The target was an ABC transporter domain-containing protein from Pseudomonadota.

Target sequence: MLEVRNVSRRFGGLQAVRDVSFSVRRGMILGIIGPNGAGKTTLFNLLNGFLRPDTGQVRVNGVDMAGRKPHVLCAAGMGRTFQVMRPFMRLTVLQNVQVGAYVKARNEAHARELAHQAVARVGLGDCADQVACTLTTRQLRLMELARALAGQPELLLLDETLAGLGHGEVDDVLAVIRALSQEGVTIVIIEHTMQAMVRLVDQFVVLDHGEVLVVGDPASITRDSRVVQAYLGKKWSAKDA

Starting binder sequence: GKEIQDALDKERAKLAEADFIEKSEKLKEILEEFVKASKDEPNYEEYKKLLDEVENAKTEEERFQRGVEALVLILSMNQ

Co-folded model of the target and the binder:
Amino acid sequence: MLEVRNVSRRFGGLQAVRDVSFSVRRGMILGIIGPNGAGKTTLFNLLNGFLRPDTGQVRVNGVDMAGRKPHVLCAAGMGRTFQVMRPFMRLTVLQNVQVGAYVKARNEAHARELAHQAVARVGLGDCADQVACTLTTRQLRLMELARALAGQPELLLLDETLAGLGHGEVDDVLAVIRALSQEGVTIVIIEHTMQAMVRLVDQFVVLDHGEVLVVGDPASITRDSRVVQAYLGKKWSAKDA
Amino acid sequence: GKEIQDALDKERAKLAEADFIEKSEKLKEILEEFVKASKDEPNYEEYKKLLDEVENAKTEEERFQRGVEALVLILSMNQ
Repeated sequence: MLEVRNVSRRFGGLQAVRDVSFSVRRGMILGIIGPNGAGKTTLFNLLNGFLRPDTGQVRVNGVDMAGRKPHVLCAAGMGRTFQVMRPFMRLTVLQNVQVGAYVKARNEAHARELAHQAVARVGLGDCADQVACTLTTRQLRLMELARALAGQPELLLLDETLAGLGHGEVDDVLAVIRALSQEGVTIVIIEHTMQAMVRLVDQFVVLDHGEVLVVGDPASITRDSRVVQAYLGKKWSAKDA
Repeated sequence: GKEIQDALDKERAKLAEADFIEKSEKLKEILEEFVKASKDEPNYEEYKKLLDEVENAKTEEERFQRGVEALVLILSMNQ
């Protein structure tokens, strides 16, 4: 589904991502984790097409997408979440979600149908006519997810989707993400909260200093001494002991 | 047979073109409303530039492609 082959990106003297390789099978949930400054945001932007790699390939269904424009990525079935912008906060849930449908919709009626389906998939059917500025943080995260789903992506890129949520609210969002994977959507997710991610993902890619430190399932990663040391970093030096 | 299939293919192409034009115009309208509502946003001039590029497209296919690009870039600027 997704293959990242020897991808590197430099900004002046900073090697933000160096020689990164990994793959994601169709229907998997892959978590990208690592300490601050490990290159997670840069890598995510190389995957979503916002940044062009200096070298290497990002292949979706066997086709290299590196440096391709957003409409090509959308046509290849790539979707991602975006925060709701201030001008859209005055629109309803359904209207916001419908914006995401136009890349796929045949016409206006089809766009509305796709939007209704996406709103239902995230459990916001009762809120479809509610104005976005009146939503809770949980409802906003679910609406952002629904907007990405309205374009019917095969590959879904999630960045900080759990941000600002309490423990019970996290479980609601995780259940939706898990259901999407079970329906065959391939998912790549960045989150800060490893605890929630351990319960969600099939595999982790651990970044450190712009490189892949280790790839593995949640059980092996949580026990890996290299991962523990990378997360402890400078902040967990001998003075904290 | 073959002659009927060719006629169906031709009709399917005409319907697809009309649908494509409709969604391209709807996407442009969404971008127009967004840019209008974004007058006080820090990136307003960049949003206007992207909308101008959509409006200056020479074909409907180019207009849709630029419209999708504009939407993605605008949304990315707030991330």

All structures and binding outcomes described here were predicted computationally, and none was measured.

## Trial 1: position 75

Our model suggested that p.Leu75Trp hindered recognition of the target. In the parent, the best design up to that point, Leu75 of binder helix 3 rested against target Phe82 and Met85. The variant could not be placed reliably, but the bulky indole may have been a poor fit for this hydrophobic patch.

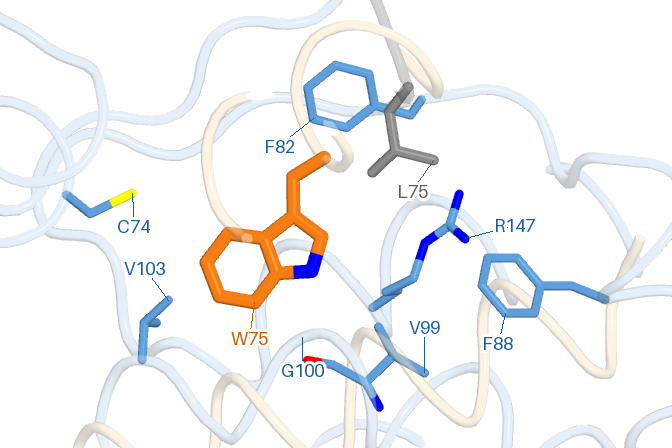
The p.Leu75Trp change overlaid on the parent pose near target Phe82, Phe88 and Val99, with the old side chain gray, the new one orange and target residues blue. These views use one predicted model apiece and draw its polar contacts as dashes; the text goes by what most predictions agree on, which may be fewer bonds.

## Trial 2: position 69

Relative to the parent, p.Glu69Arg greatly weakened the predicted association. Glu69, in binder helix 3, had lain against target Pro70, and no dependable pose emerged with arginine. The acidic side chain may have suited the surroundings of neighboring target Lys69, although the parent showed no salt bridge there.

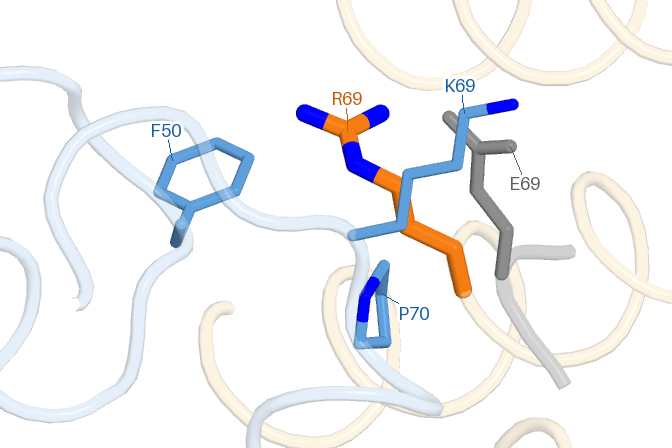
The p.Glu69Arg change with target Phe50, Lys69 and Pro70.

## Trial 3: positions 22 and 65

Predicted binding deteriorated after p.Glu22Leu and p.Gln65Leu. In the binder, Glu22 of helix 1 had only grazed target Asn107 and Glu108, while Gln65 of helix 3 had leaned on target His71. Both changes put a hydrocarbon side chain beside polar partners, but the pose was uncertain and their effects could not be separated.

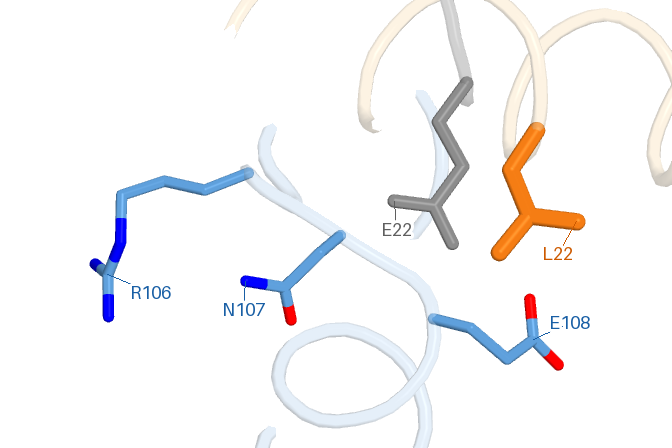
The p.Glu22Leu change with target Arg106, Asn107 and Glu108.

## Trial 4: positions 19 and 23

The model indicated that p.Asp19Trp with p.Lys23Ile impaired recognition. Both sites lay in binder helix 1, where Asp19 had brushed target Arg106 and Asn107, and Lys23 had brushed target Tyr102 and Ala105. The variant had no well-defined pose, and these faint contacts did not explain the loss.

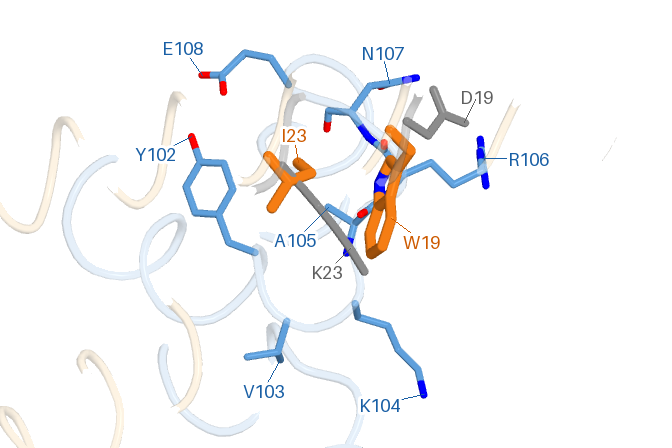
The p.Asp19Trp and p.Lys23Ile changes overlaid on the parent pose near target Tyr102 to Glu108.

## Trial 5: positions 19 and 65

Compared with the parent, p.Asp19Leu with p.Gln65Tyr weakened the modelled association. Leucine removed the binder's negative charge near target Arg106, and tyrosine replaced the glutamine beside target His71 with a bulkier ring. No trustworthy pose was obtained, and either change could have been responsible.

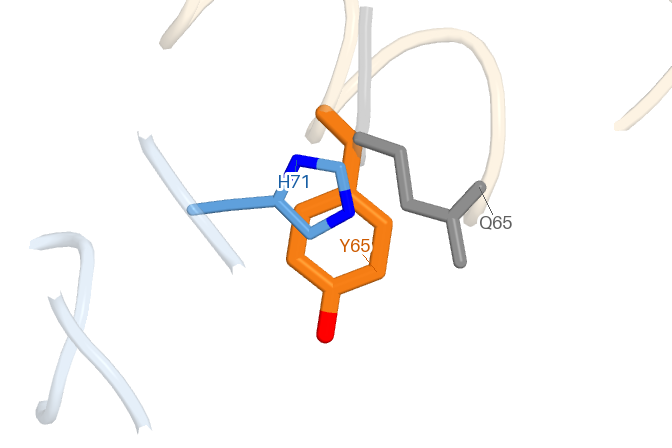
The p.Gln65Tyr change with target His71.

## Trial 6: positions 64 and 69

Computed binding deteriorated sharply after p.Phe64Lys and p.Glu69Ile. In binder helix 3, Phe64 had made marginal contact with target Tyr102, and Glu69 had met target Pro70. The new contacts could not be established. The loss resembled that in trial 2, but exchanging an aromatic ring for a charge at position 64 may also have contributed.

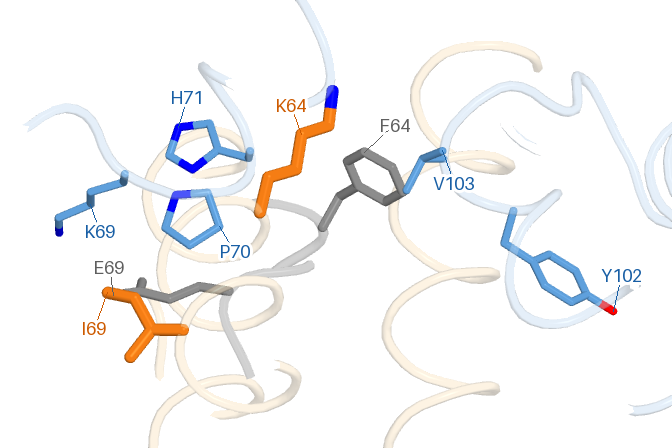
The p.Phe64Lys and p.Glu69Ile changes overlaid on the parent pose near target Lys69, Pro70, His71 and Tyr102.

## Trial 7: position 30

Our model suggested that p.Ile30Leu had little effect on recognition, and the parent was kept. Ile30, in binder helix 1, had contacted target Val99 and Tyr102, whereas leucine retained only Val99. Binder Val68 also lost contact with target Val103. The site appeared to tolerate a differently branched hydrophobic residue of the same size.

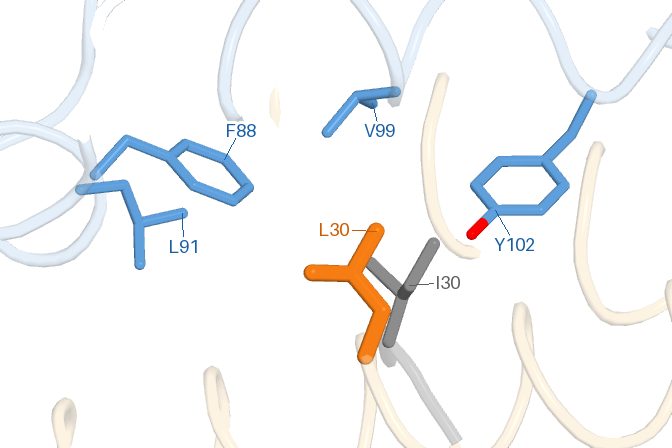
The p.Ile30Leu change with target Phe88, Val99 and Tyr102.

## Trial 8: position 23

Relative to the parent, p.Lys23Gln weakened the predicted association. Binder Lys23 had only skimmed target Tyr102 and Ala105, yet the variant lacked a reliable pose. One possibility was that the long hydrocarbon stem of lysine suited this surface better than a shorter side chain ending in an amide.

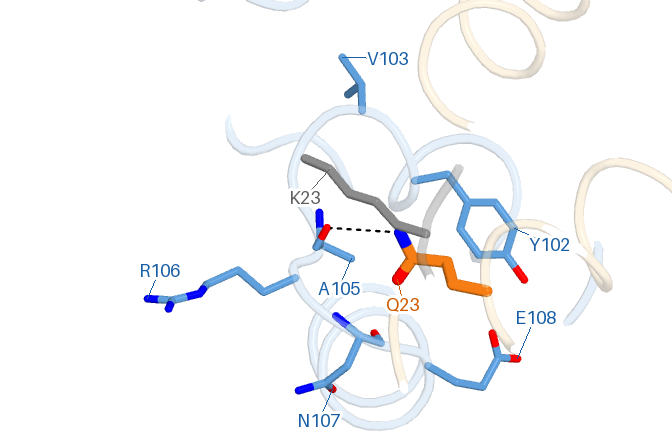
The p.Lys23Gln change with target Tyr102 and Ala105 to Glu108.

## Trial 9: position 75

Modelled binding deteriorated after p.Leu75Ile. The change preserved size and hydrophobicity at the binder site facing target Phe82 and Met85, but the complex was no longer predicted with confidence. Together with trial 1, this suggested a preference for the shape of leucine. Isoleucine also branches closer to the backbone, which is less favorable in a helix.

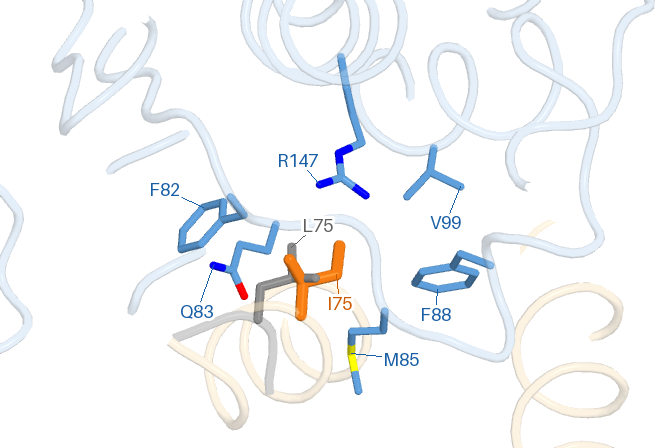
The p.Leu75Ile change with target Phe82, Met85 and Phe88.

## Trial 10: positions 26 and 69

The model indicated that p.Lys26Ile with p.Glu69Tyr severely hindered recognition. Lys26, in binder helix 1, had lain along target Tyr102 and Glu108, and binder Glu69 against target Pro70. The variant's pose was unresolved. Every replacement of Glu69 had now accompanied a large loss, although removing the positive charge near target Glu108 may have added to this one.

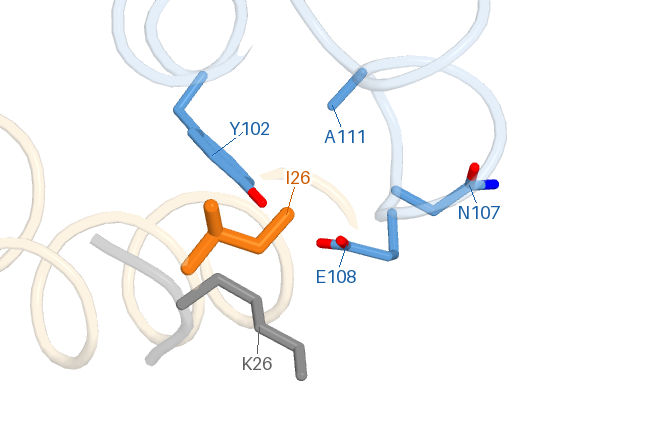
The p.Lys26Ile change overlaid on the parent pose near target Tyr102 and Glu108.

## Trial 11: position 22

Compared with the parent, p.Glu22Asn left the predicted association essentially unaltered and was not carried forward. Binder Glu22 had been at the fringe of target Asn107 and Glu108, whereas asparagine formed a hydrogen bond to the Glu108 backbone. At such a peripheral site, the new bond may merely have replaced one to water.

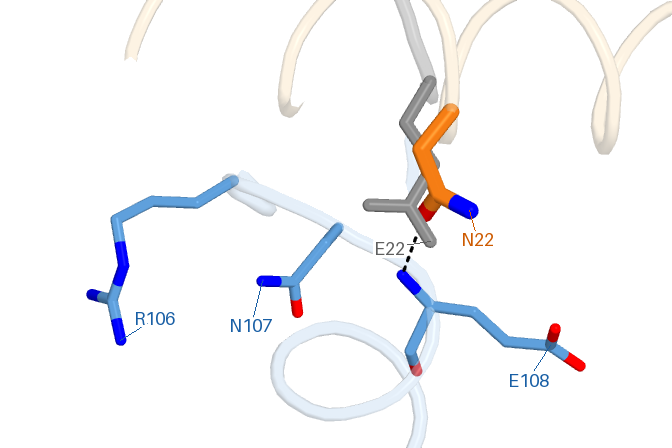
The p.Glu22Asn change with target Arg106, Asn107 and Glu108.

## Trial 12: positions 23 and 55

Predicted binding declined after p.Lys23Gly and p.Glu55Lys. Glycine removed the binder side chain near target Tyr102 and Ala105, and it tends to destabilize helices. Glu55, in binder helix 2, had made no persistent contact with the target. The variant could not be positioned with confidence, and an indirect effect of the charge reversal remained possible.

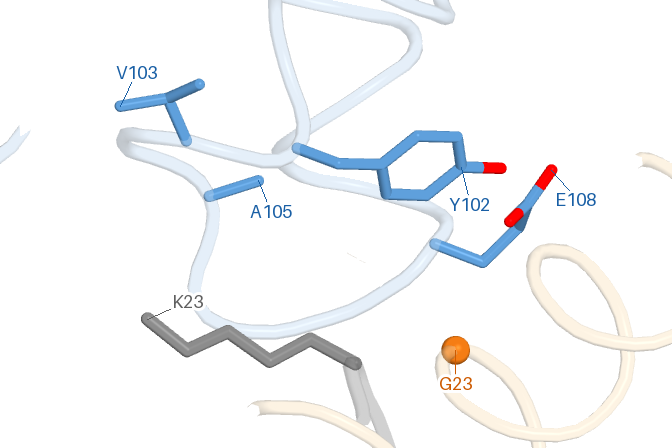
The p.Lys23Gly change with target Tyr102, Ala105 and Glu108.

## Trial 13: positions 26 and 78

Our model suggested that p.Lys26Phe with p.Asn78Asp hindered recognition. Binder Lys26 had contacted target Tyr102 and Glu108, and Asn78, just beyond binder helix 3, had contacted target Met85. The pose became uncertain. Either losing a positive charge beside glutamate or adding a negative one beside methionine could plausibly have been unfavorable.

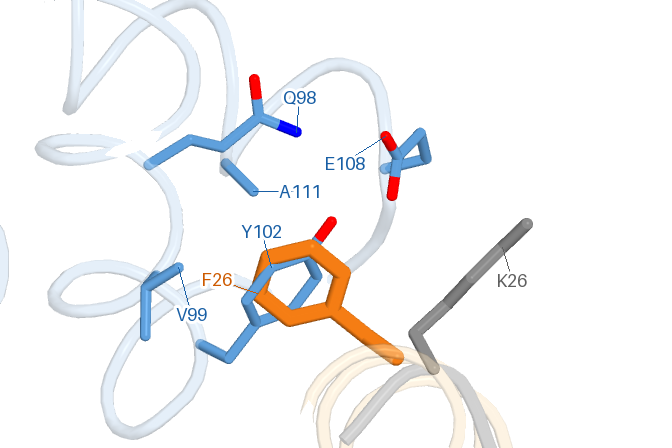
The p.Lys26Phe change overlaid on the parent pose near target Val99, Tyr102 and Glu108.

## Trial 14: position 23

Relative to the parent, p.Lys23Glu weakened the computed association. No credible pose showed what replaced the light contacts of binder Lys23 with target Tyr102 and Ala105. Like glutamine, glutamate offered a shorter nonpolar stem, and its charge may also have been repelled by target Glu108.

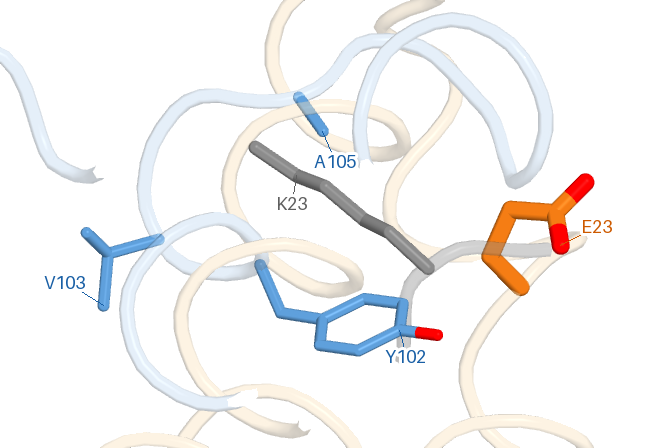
The p.Lys23Glu change with target Tyr102, Val103 and Ala105.

## Trial 15: positions 33 and 34

Predicted binding improved after p.Glu33Asp and p.Phe34Leu, and this variant became the parent. Both sites lay in binder helix 1. Position 33 had no lasting target contact before or after, while Leu34 kept the contacts of phenylalanine with target Met85, Pro87 and Phe88.

Elsewhere, binder Lys23 gained contact with target Asn107 and binder Met77 with target Phe50, while binder Ile30 lost target Tyr102. The smaller leucine may have let the helices settle differently, but neither change was tested alone.

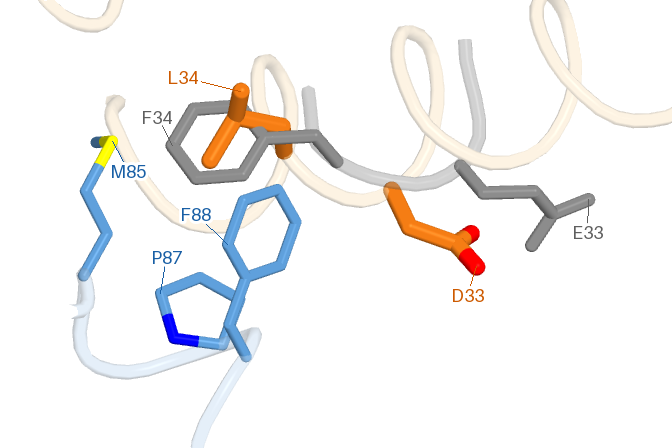
The p.Glu33Asp and p.Phe34Leu changes with target Met85, Pro87 and Phe88.

## Trial 16: position 23

The model indicated that p.Lys23Met greatly enhanced recognition, and the change was carried forward. In the new parent, binder Lys23 had formed hydrogen bonds to the backbone of target Ala105 and Arg106 and had lain against Arg106, Asn107 and Glu108. Methionine gave up those bonds, kept that packing and extended it to target Tyr102 and Ala105.

A long, unbranched, nonpolar side chain probably fitted this surface without the cost of burying a charge. This agreed with the losses seen with glutamine, glutamate and, in paired changes, isoleucine and glycine, although those were tested on the earlier parent.

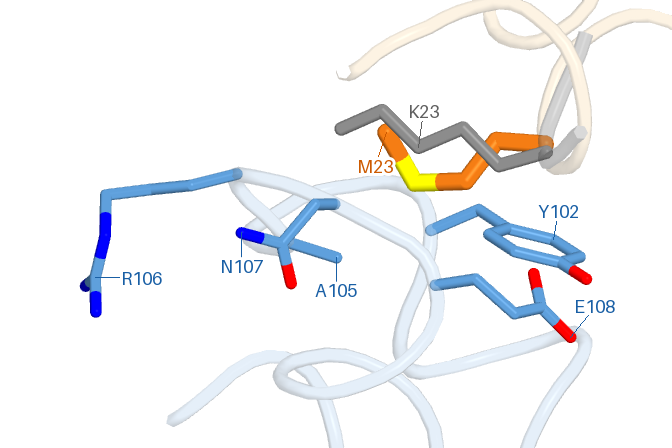
The p.Lys23Met change with target Tyr102 and Ala105 to Glu108.

## Trial 17: position 64

Compared with the parent, p.Phe64His did not appreciably alter the predicted association and was not retained. Binder Phe64 had rested on target Tyr102, and histidine kept this contact while adding a hydrogen bond to its backbone. Binder Asp19 gained contact with target Glu108 and hydrogen bonds to the backbone of Glu108 and Ala109, whereas binder Val68 lost target Tyr102. The polar gains may have been offset by reduced hydrophobic packing.

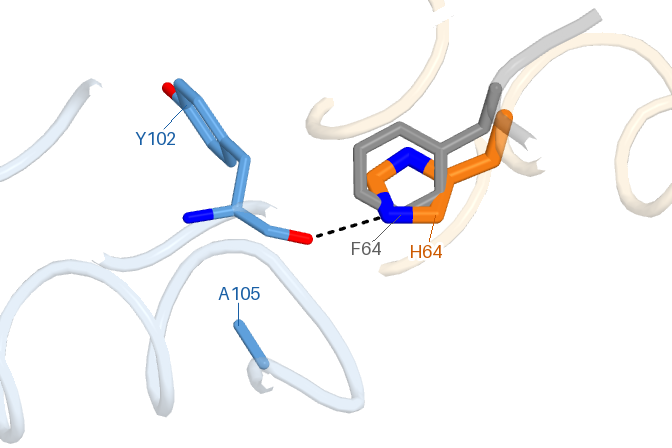
The p.Phe64His change with target Tyr102 and Ala105.

## Final design and target preferences

The best design came from trial 16 and carried p.Lys23Met, p.Glu33Asp and p.Phe34Leu. Its interface was modelled with confidence, and its predicted binding far exceeded that of the starting design.

Final binder sequence: GKEIQDALDKERAKLAEADFIEMSEKLKEILEDLVKASKDEPNYEEYKKLLDEVENAKTEEERFQRGVEALVLILSMNQ

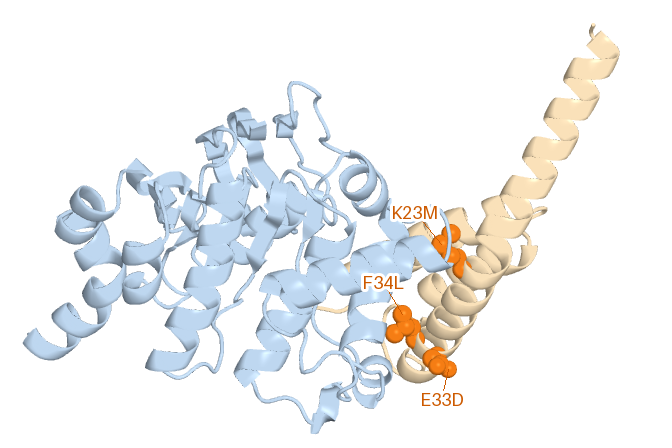
The final complex, with the target pale blue, the binder pale orange and side chains that differ from the start shown as orange spheres.

The predictions favored a largely hydrophobic interface built from binder helices 1 and 3. In helix 1, they favored the flexible, nonpolar Met23 against target Tyr102 and the Ala105 to Glu108 segment, with Lys26 forming a salt bridge to target Glu108. Aliphatic residues at binder positions 30 and 34, together with Ala37, covered the patch of target Met85, Pro87 and Phe88, although Leu34 was tested only alongside Asp33.

In helix 3, the predictions favored leucine at position 75 against target Phe82 and Met85, and glutamate at position 69, which finally lay against target His71. Either phenylalanine or histidine served at position 64, beside target Tyr102. Binder Val68, Leu71, Val72, Leu73, Ser76 and Met77 were never varied but contacted the surface formed by target Phe50, Pro70, His71, Cys74, Val99, Tyr102 and Val103.

The predictions argued most strongly against replacing binder Glu69. They also disfavored bulky or β-branched residues at position 75, shorter polar residues at position 23 and, on evidence from paired changes only, hydrophobic replacements at positions 19, 26 and 65. Added hydrogen bonds to the target backbone did not by themselves improve predicted binding.